Varying an antibody Fv against a phage endonuclease

The target was an endonuclease, or possibly one domain of it, from an unclassified Caudoviricetes phage: MKPQIRRSKSSDNPLEKQEGMALTSWVRSHYPEALFAHVANEGQERKIAEGLVPGYPDYTLDEARGGYFGLRIELKRRKGGKLSDNQKDIAVKLLNNGYVWTACRGFPEAKAIIQWYMSMSKTVPLNVNPESEIPITSLSHN

The starting binder was an antibody Fv with these heavy and light variable domains: VH: QVQLQESGPGLVKPSQTLSLTCSFSGFSLTTLYNIVGWIRQPSGKGLEWLAHIYFNGAAQYNPSLKSRLTISKDTSKNQVSLKITSVTAADTAVYFCAHRSFTLDAFDYWGQGTLVTVSS VL: DIQMTQSTSSLSASVGDRVTITCRASQSIDGFVNWYQQKPGKAVKLLIYYTDDLFSGVPSRFSGSGSGTDYTLTISSLQQEDFATYFCQQNYGLPTTFGQGTKLEIK

Here is the predicted structure of the unmutated complex.
Amino acid sequence: MKPQIRRSKSSDNPLEKQEGMALTSWVRSHYPEALFAHVANEGQERKIAEGLVPGYPDYTLDEARGGYFGLRIELKRRKGGKLSDNQKDIAVKLLNNGYVWTACRGFPEAKAIIQWYMSMSKTVPLNVNPESEIPITSLSHN
Amino acid sequence: QVQLQESGPGLVKPSQTLSLTCSFSGFSLTTLYNIVGWIRQPSGKGLEWLAHIYFNGAAQYNPSLKSRLTISKDTSKNQVSLKITSVTAADTAVYFCAHRSFTLDAFDYWGQGTLVTVSS
Amino acid sequence: DIQMTQSTSSLSASVGDRVTITCRASQSIDGFVNWYQQKPGKAVKLLIYYTDDLFSGVPSRFSGSGSGTDYTLTISSLQQEDFATYFCQQNYGLPTTFGQGTKLEIK
């Protein structure tokens, strides 16, 4: 029995996981050079002790653009999603440190914010040669 | 209450630069939520997206025309401008400016369009 | 570029008819399809965004459906004011692209 093609249903309220899979596929297709990662941010006490941060944004886009160090996306369902106090606290820290943080209602909003972010000029970092003998961590921030 | 109005020269000679202005009201280009784009339509033909501009001046262009297009804004005047260099008869079209809703990811309000004819 | 094909360039119908307009993408576009209405001398109007979401103020007789590469706009009971040209648009990839249009004419 052949699997049927699933219908896209924008009037439904797709699960956050479904939205995240569609988003990831789209980013990889349109920005294959970009460092886009899902961040584990749910777990029990042991995972928190290992460094998991409850409320950390679901996705990181590690592209320096327009003077920002990167984009952080909290992916919500298209309807009914709310920000937790942990998420709000982390958002403030990220914004104060030069990141763009945003909450997105589903894949469509995340797609729109990433298109905007990637339309900005690439911020030129320190000239780093990975084969250099000079450690990056020894450079001071002026 | 969102309204957009295109203005342009009507007639342009080949090889010249076509300049268009979009004046709008009911929103401002001060936040990510509002984007302004240009779309054109040759007579009896389909629609072709040209460019759009964000609140901070970042822009995206149709790659097939990118070397000839410049989009810019004047936020205080609620205006967006488009320039197309080195025009030919193929650039004859009705030119629309339109508001693109960030949240809907669609062109939800359009101007009525302005006809530009490229002719010697 | 992703091409959007509206295989029917014109359609004749009567008031009260159910009308379906189709649009096919050259690749899967994950529901990023918008539908627009154009009348001569008037501004283009958004009808449907993201496959099947109705834009504010658009009558409920308009609906959208589809998935993958195949999308439709349906008018359940055609009214006099619905005679116009209809365009689909994909907004999955850049450049965003439109179908060639389907003109709906009075029979």

Binder residues carry the prefix H: for the heavy chain or L: for the light chain, and target residues have no prefix. Numbering runs sequentially along each chain. Every structure and outcome here was computed by a model, and none was measured in an assay.

The site was mostly helical. In the starting design, the heavy chain covered a hydrophobic patch formed by A112, I113 and W116, while the light chain lay against F107 and P108 and reached W26 and H30. Both chains met K111, which formed a salt bridge with H:D105. Each trial was compared with the parent sequence, meaning the best design up to that point.

In trial 1, the model suggested that H:F102->M, in CDR-H3, left affinity for the target higher than before. Methionine rested against A112 and I113, as phenylalanine had, but the pose shifted. H:T103 came against E109 and H:D105 against P108 and A112, while H:A58 lost contact with M120. A flexible side chain may have let the loop settle more closely than a rigid ring allowed. The mutation was carried forward.

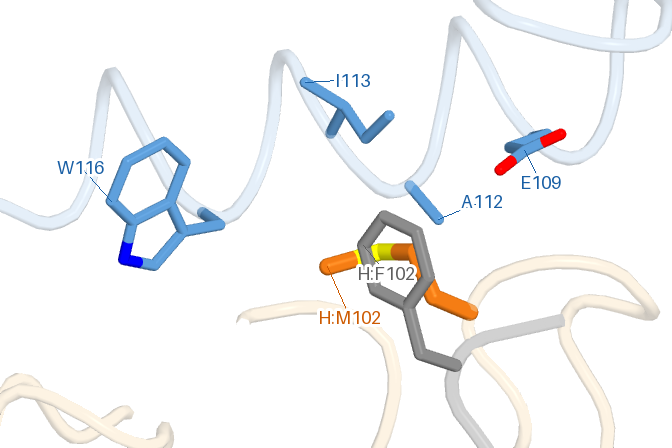
H:F102->M is shown with the old side chain in gray, the new one in orange, and target residues E109, A112, I113 and W116 in blue. The close-ups each come from a single predicted structure, whose polar contacts are dashed; the text follows the consensus of the predictions, so the two can differ.

When trial 2 made L:G93->S in CDR-L3, predicted binding went up. Glycine had only grazed the target's H30, whereas serine formed a hydrogen bond with it. The pose shifted again, bringing L:L94 against Q115. A small hydroxyl group is a natural partner for a histidine ring, so the new bond plausibly contributed. This variant became the parent sequence.

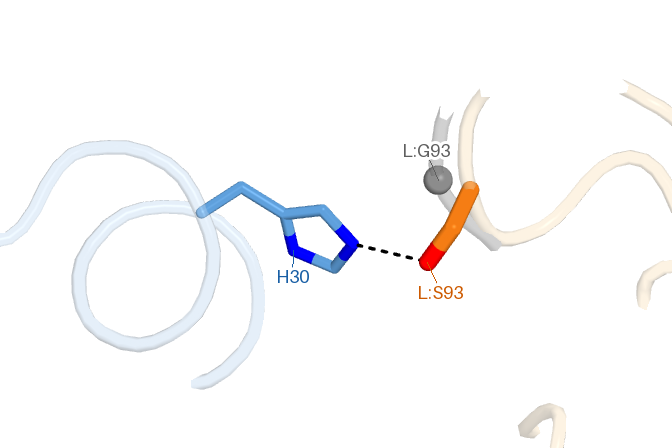
L:G93->S is shown beside target residue H30.

Bearing L:S93->A in trial 3, the binder was predicted to bind less strongly. Alanine is serine without the hydroxyl, and the hydrogen bond to H30 gave way to a faint contact. Elsewhere, L:Y50 traded its contact with R78 for one with K2, and L:D52 and L:D53 formed salt bridges to K2, without making up the loss. With both glycine and alanine ranking below serine, the hydroxyl looked like the useful feature, and serine stayed.

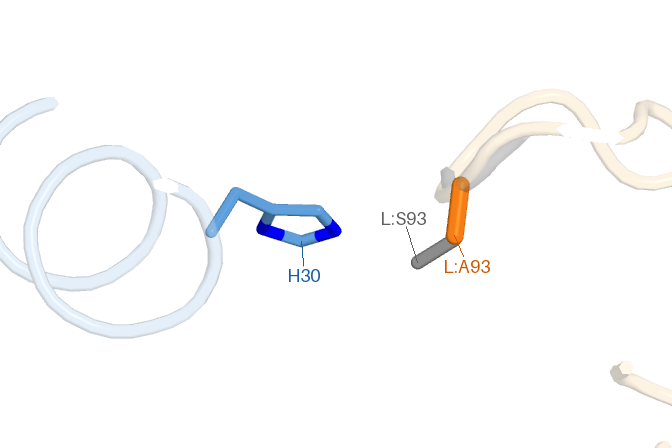
L:S93->A is shown beside target residue H30.

Trial 4 combined H:Y54->N and H:N56->F in CDR-H2, and the model put affinity far lower than before. In the parent sequence both residues lay against W116, and H:N56 also hydrogen-bonded to it. The variant could not be placed reliably on the target, so its contacts were unknown. Disturbing the fit around W116 was a likely cause, though neither mutation could be blamed alone. Both were dropped.

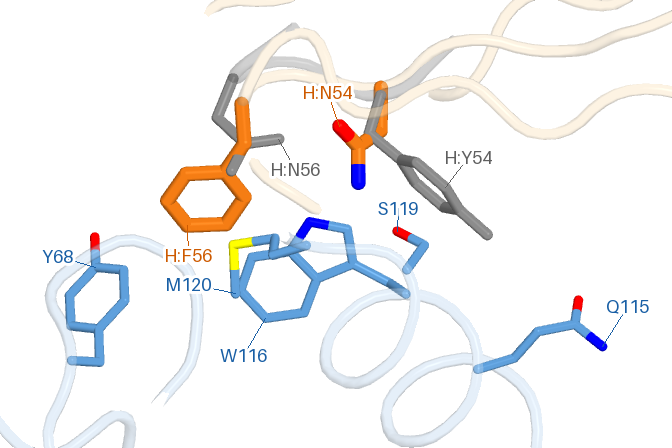
H:Y54->N and H:N56->F are laid onto the parent sequence's pose, near target residues Y68, Q115, W116, S119 and M120.

When trial 5 made H:L32->F in CDR-H1 and H:D105->T in CDR-H3, predicted binding fell sharply. Phenylalanine kept leucine's contacts with I113 and W116, but threonine had no lasting hold on the target, giving up the salt bridge to K111 and the contacts with P108 and A112. The pose moved, H:N56 no longer nestled against W116, and H:R100 drew away from K111 and lost a hydrogen bond to Q115. Removing the negative charge opposite K111 may have been costly, but the larger ring at H:32 could also have contributed. Neither mutation was kept.

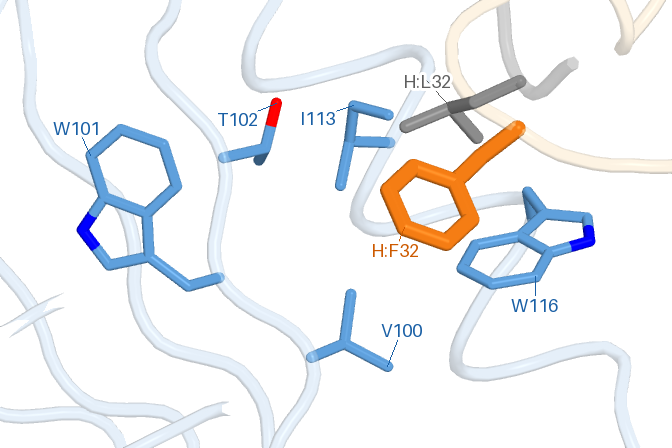
H:L32->F is shown with target residues V100, W101, T102, I113 and W116.

Carrying H:Y33->Q in CDR-H1, the binder of trial 6 was expected to bind with about the same strength. Tyrosine had only brushed T102 and E109. Glutamine hydrogen-bonded to E109, and H:T103 now did so too. Polar groups give up bonds with water in order to pair, which may explain why the new contacts brought no clear gain. The parent sequence was unchanged.

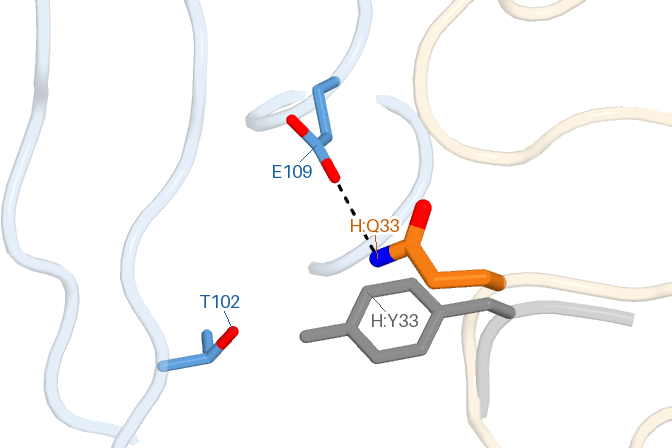
H:Y33->Q is shown with target residues T102 and E109.

In trial 7, the model suggested that L:D30->F, in CDR-L1, left affinity about where it was. Aspartate had made no consistent contact, and phenylalanine merely skimmed M1, K2 and P3 at the target's N terminus. The position seemed too peripheral to bury a ring usefully, and the mutation was set aside.

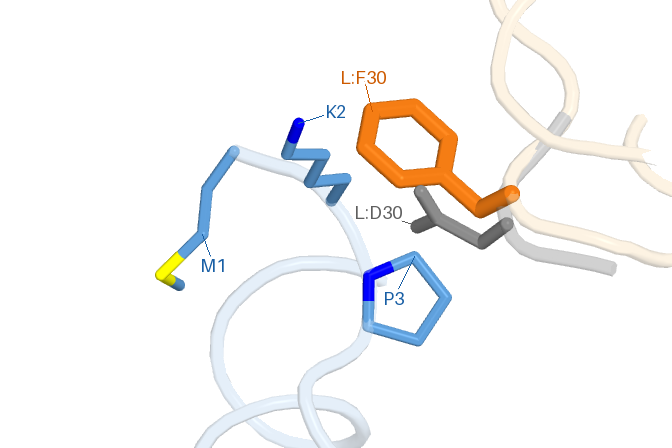
L:D30->F is shown with target residues M1, K2 and P3.

When trial 8 made H:M102->W, predicted binding went down. Tryptophan still met A112 and I113, and it also leaned on E109 and hydrogen-bonded to that residue's backbone. However, the pose shifted, separating H:D105 from A112, L:L94 from Q115, and H:R100 from the similarly charged K111. The bulky ring appeared to gain its own contacts at the expense of the wider fit. Methionine stayed.

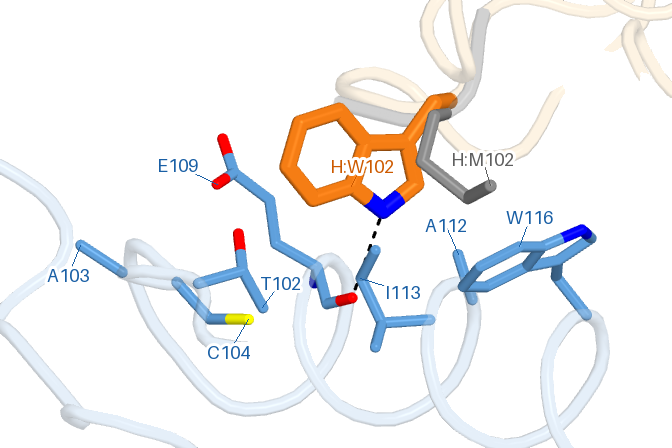
H:M102->W is shown among target residues including C104, E109, A112, I113 and W116.

With L:D53->E in CDR-L2, the binder of trial 9 was predicted to bind about as strongly as before. The longer glutamate preserved the salt bridge to R78 and also reached K2, lying against it and pairing with its charge. Chain ends are often mobile, so a contact with K2 may have been worth little. The parent sequence kept aspartate.

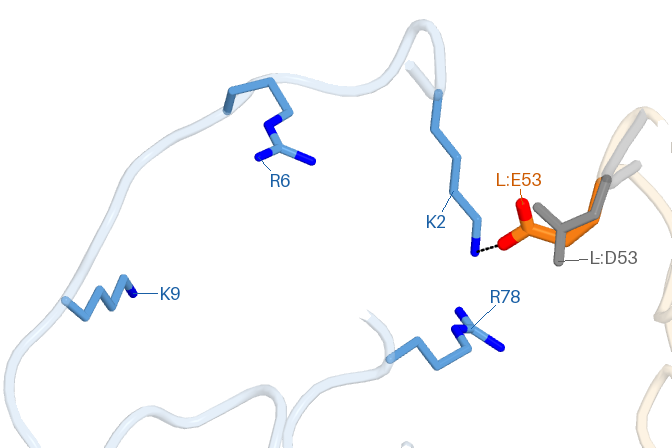
L:D53->E is shown with target residues K2, R6, K9 and R78.

In trial 10, the model indicated that L:F32->D, in CDR-L1, left affinity roughly unchanged. The ring had covered F107, P108 and K111, whereas aspartate formed a salt bridge with K111. Meanwhile L:Y50 picked up F107, H:R100 moved away from K111, and H:T103 lost contact with E109. Better charge pairing and help from L:Y50 may have offset the lost hydrophobic contact. The mutation was not carried forward.

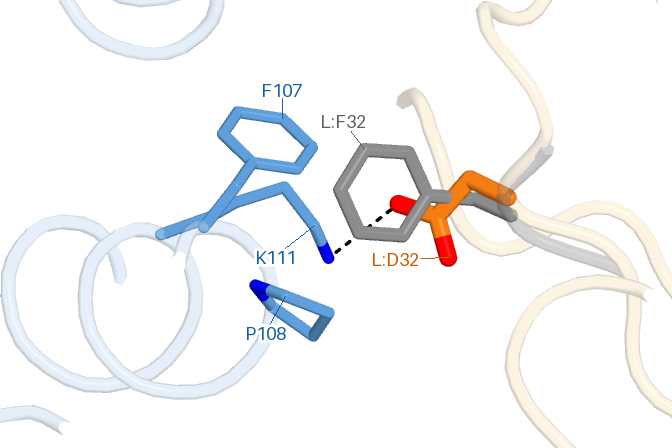
L:F32->D is shown with target residues F107, P108 and K111.

When trial 11 made H:M102->Y, computed binding weakened. Like tryptophan, tyrosine touched E109, A112 and I113 and hydrogen-bonded to the E109 backbone. The pose shifted here too, parting H:T103 from E109, H:D105 from A112 and L:L94 from Q115. Phenylalanine, tryptophan and tyrosine had now all ranked below methionine, suggesting that this spot suited a pliable chain better than an aromatic ring. Methionine was retained.

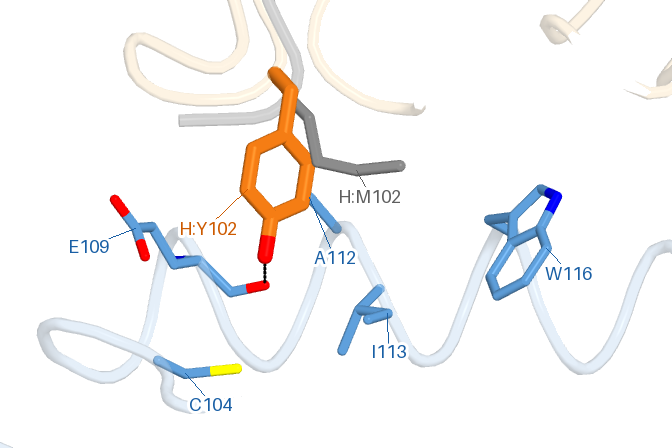
H:M102->Y is shown with target residues C104, E109, A112, I113 and W116.

Bearing H:T103->Y in CDR-H3 and L:Y92->I in CDR-L3, the binder of trial 12 was predicted to bind far less strongly. The new tyrosine kept threonine's contact with E109 and extended to R105. Isoleucine held on to W26 but lost both the side-chain contact and the backbone hydrogen bond with H30, and L:L94 came away from Q115. Losing H30 would fit the lesson of L:S93, although extra bulk in CDR-H3 could also have hurt. The pair was discarded.

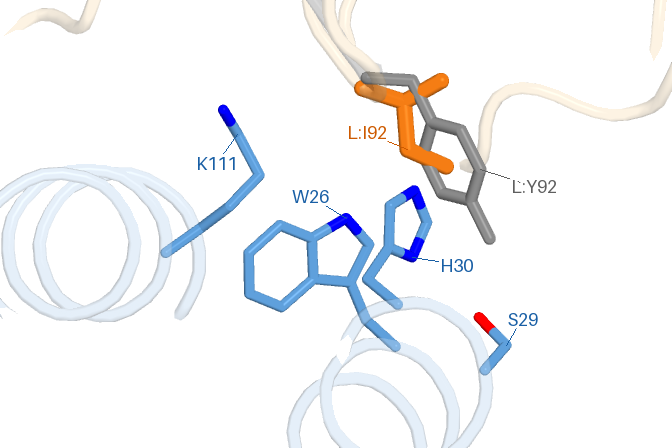
L:Y92->I is shown with target residues W26, S29, H30 and K111.

Trial 13 paired H:Y33->R with H:T103->S, and the model suggested higher affinity than before. Where tyrosine had hardly reached the target, arginine formed a salt bridge with E109 and hydrogen bonds to T102 and the backbone of A103. Serine hydrogen-bonded to E109, where threonine had simply rested, while H:D105 lost contact with A112. Since neutral hydrogen bonds to E109 had made little difference in trial 6, arginine's charge and reach may have mattered, but neither mutation was tested alone. Both entered the parent sequence.

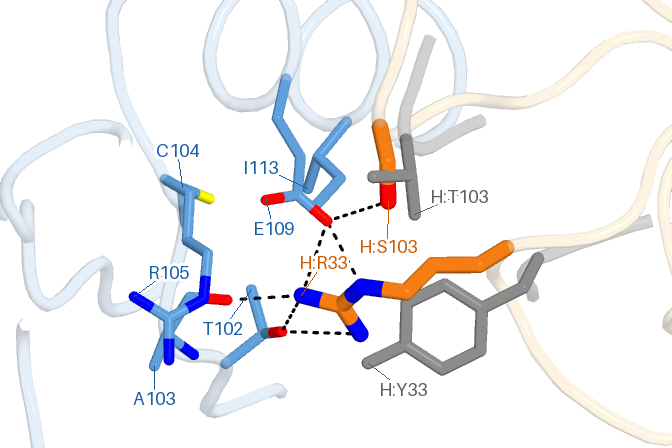
H:Y33->R and H:T103->S are shown with target residues T102, A103, C104, R105, E109 and I113.

When trial 14 made H:L32->W and L:Y92->Q, predicted binding went down. Tryptophan touched I113 but lost leucine's contact with W116. Glutamine preserved the backbone hydrogen bonds and the contact with W26, but offered H30 a hydrogen bond in place of a ring to lie against. H:R33 also lost its bonds to T102 and A103, as did H:S103 to E109. The large tryptophan may have disturbed this neighboring network, though the effects of the two mutations could not be separated. Neither was kept.

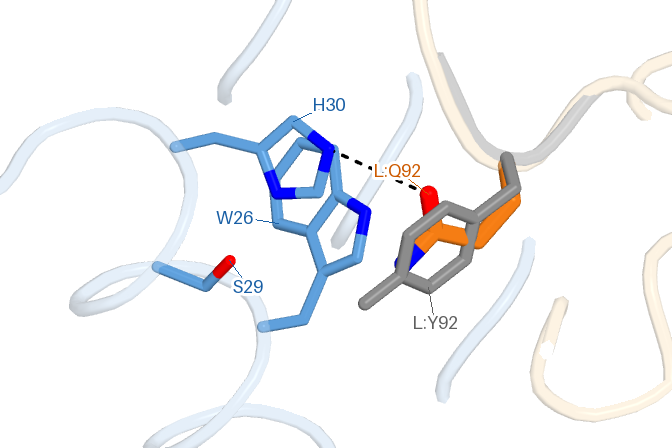
L:Y92->Q is shown with target residues W26, S29 and H30.

The best design overall came from trial 13 and carried H:Y33->R, H:F102->M, H:T103->S and L:G93->S. Its predicted binding ranked far above that of the start, and its interface was modelled with confidence. Its sequence was: VH: QVQLQESGPGLVKPSQTLSLTCSFSGFSLTTLRNIVGWIRQPSGKGLEWLAHIYFNGAAQYNPSLKSRLTISKDTSKNQVSLKITSVTAADTAVYFCAHRSMSLDAFDYWGQGTLVTVSS VL: DIQMTQSTSSLSASVGDRVTITCRASQSIDGFVNWYQQKPGKAVKLLIYYTDDLFSGVPSRFSGSGSGTDYTLTISSLQQEDFATYFCQQNYSLPTTFGQGTKLEIK

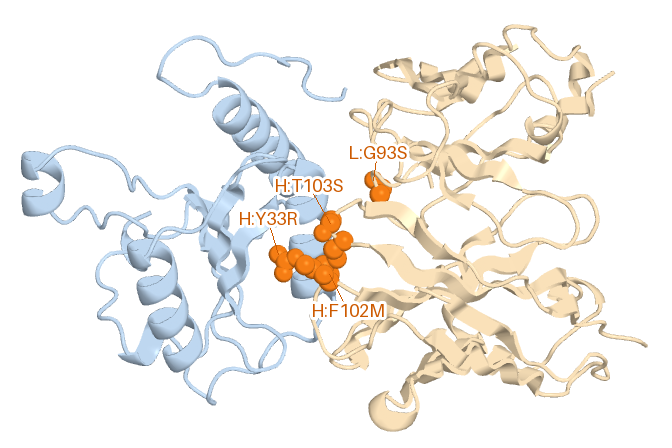
The whole final complex is shown with the target in pale blue, the binder in pale orange, and the side chains that differ from the start as orange spheres.

Against this target, the predictions favored a closely fitted hydrophobic center with polar partners around it. Over A112, I113 and W116, that meant flexible methionine at H:102, with H:L32, H:Y54, H:F55 and H:N56 gathered around W116. The charged residues were best served in designs that placed H:D105 opposite K111 and the combination of H:R33 and H:S103 at E109. Near W26 and H30, the favored arrangement was tyrosine at L:92 beside a small hydroxyl side chain at L:93. There was more latitude at L:30 and L:32, which each accepted phenylalanine or aspartate, and at L:53, where either acid paired with R78.

The predictions argued against aromatic rings at H:102 and against removing the hydroxyl at L:93. On the less direct evidence of paired mutations, they also discouraged reshaping the residues around W116, removing the charge of H:D105 or replacing L:Y92. Extra contacts were not enough in themselves to raise predicted affinity, particularly when they lay at the target's N terminus or displaced contacts elsewhere.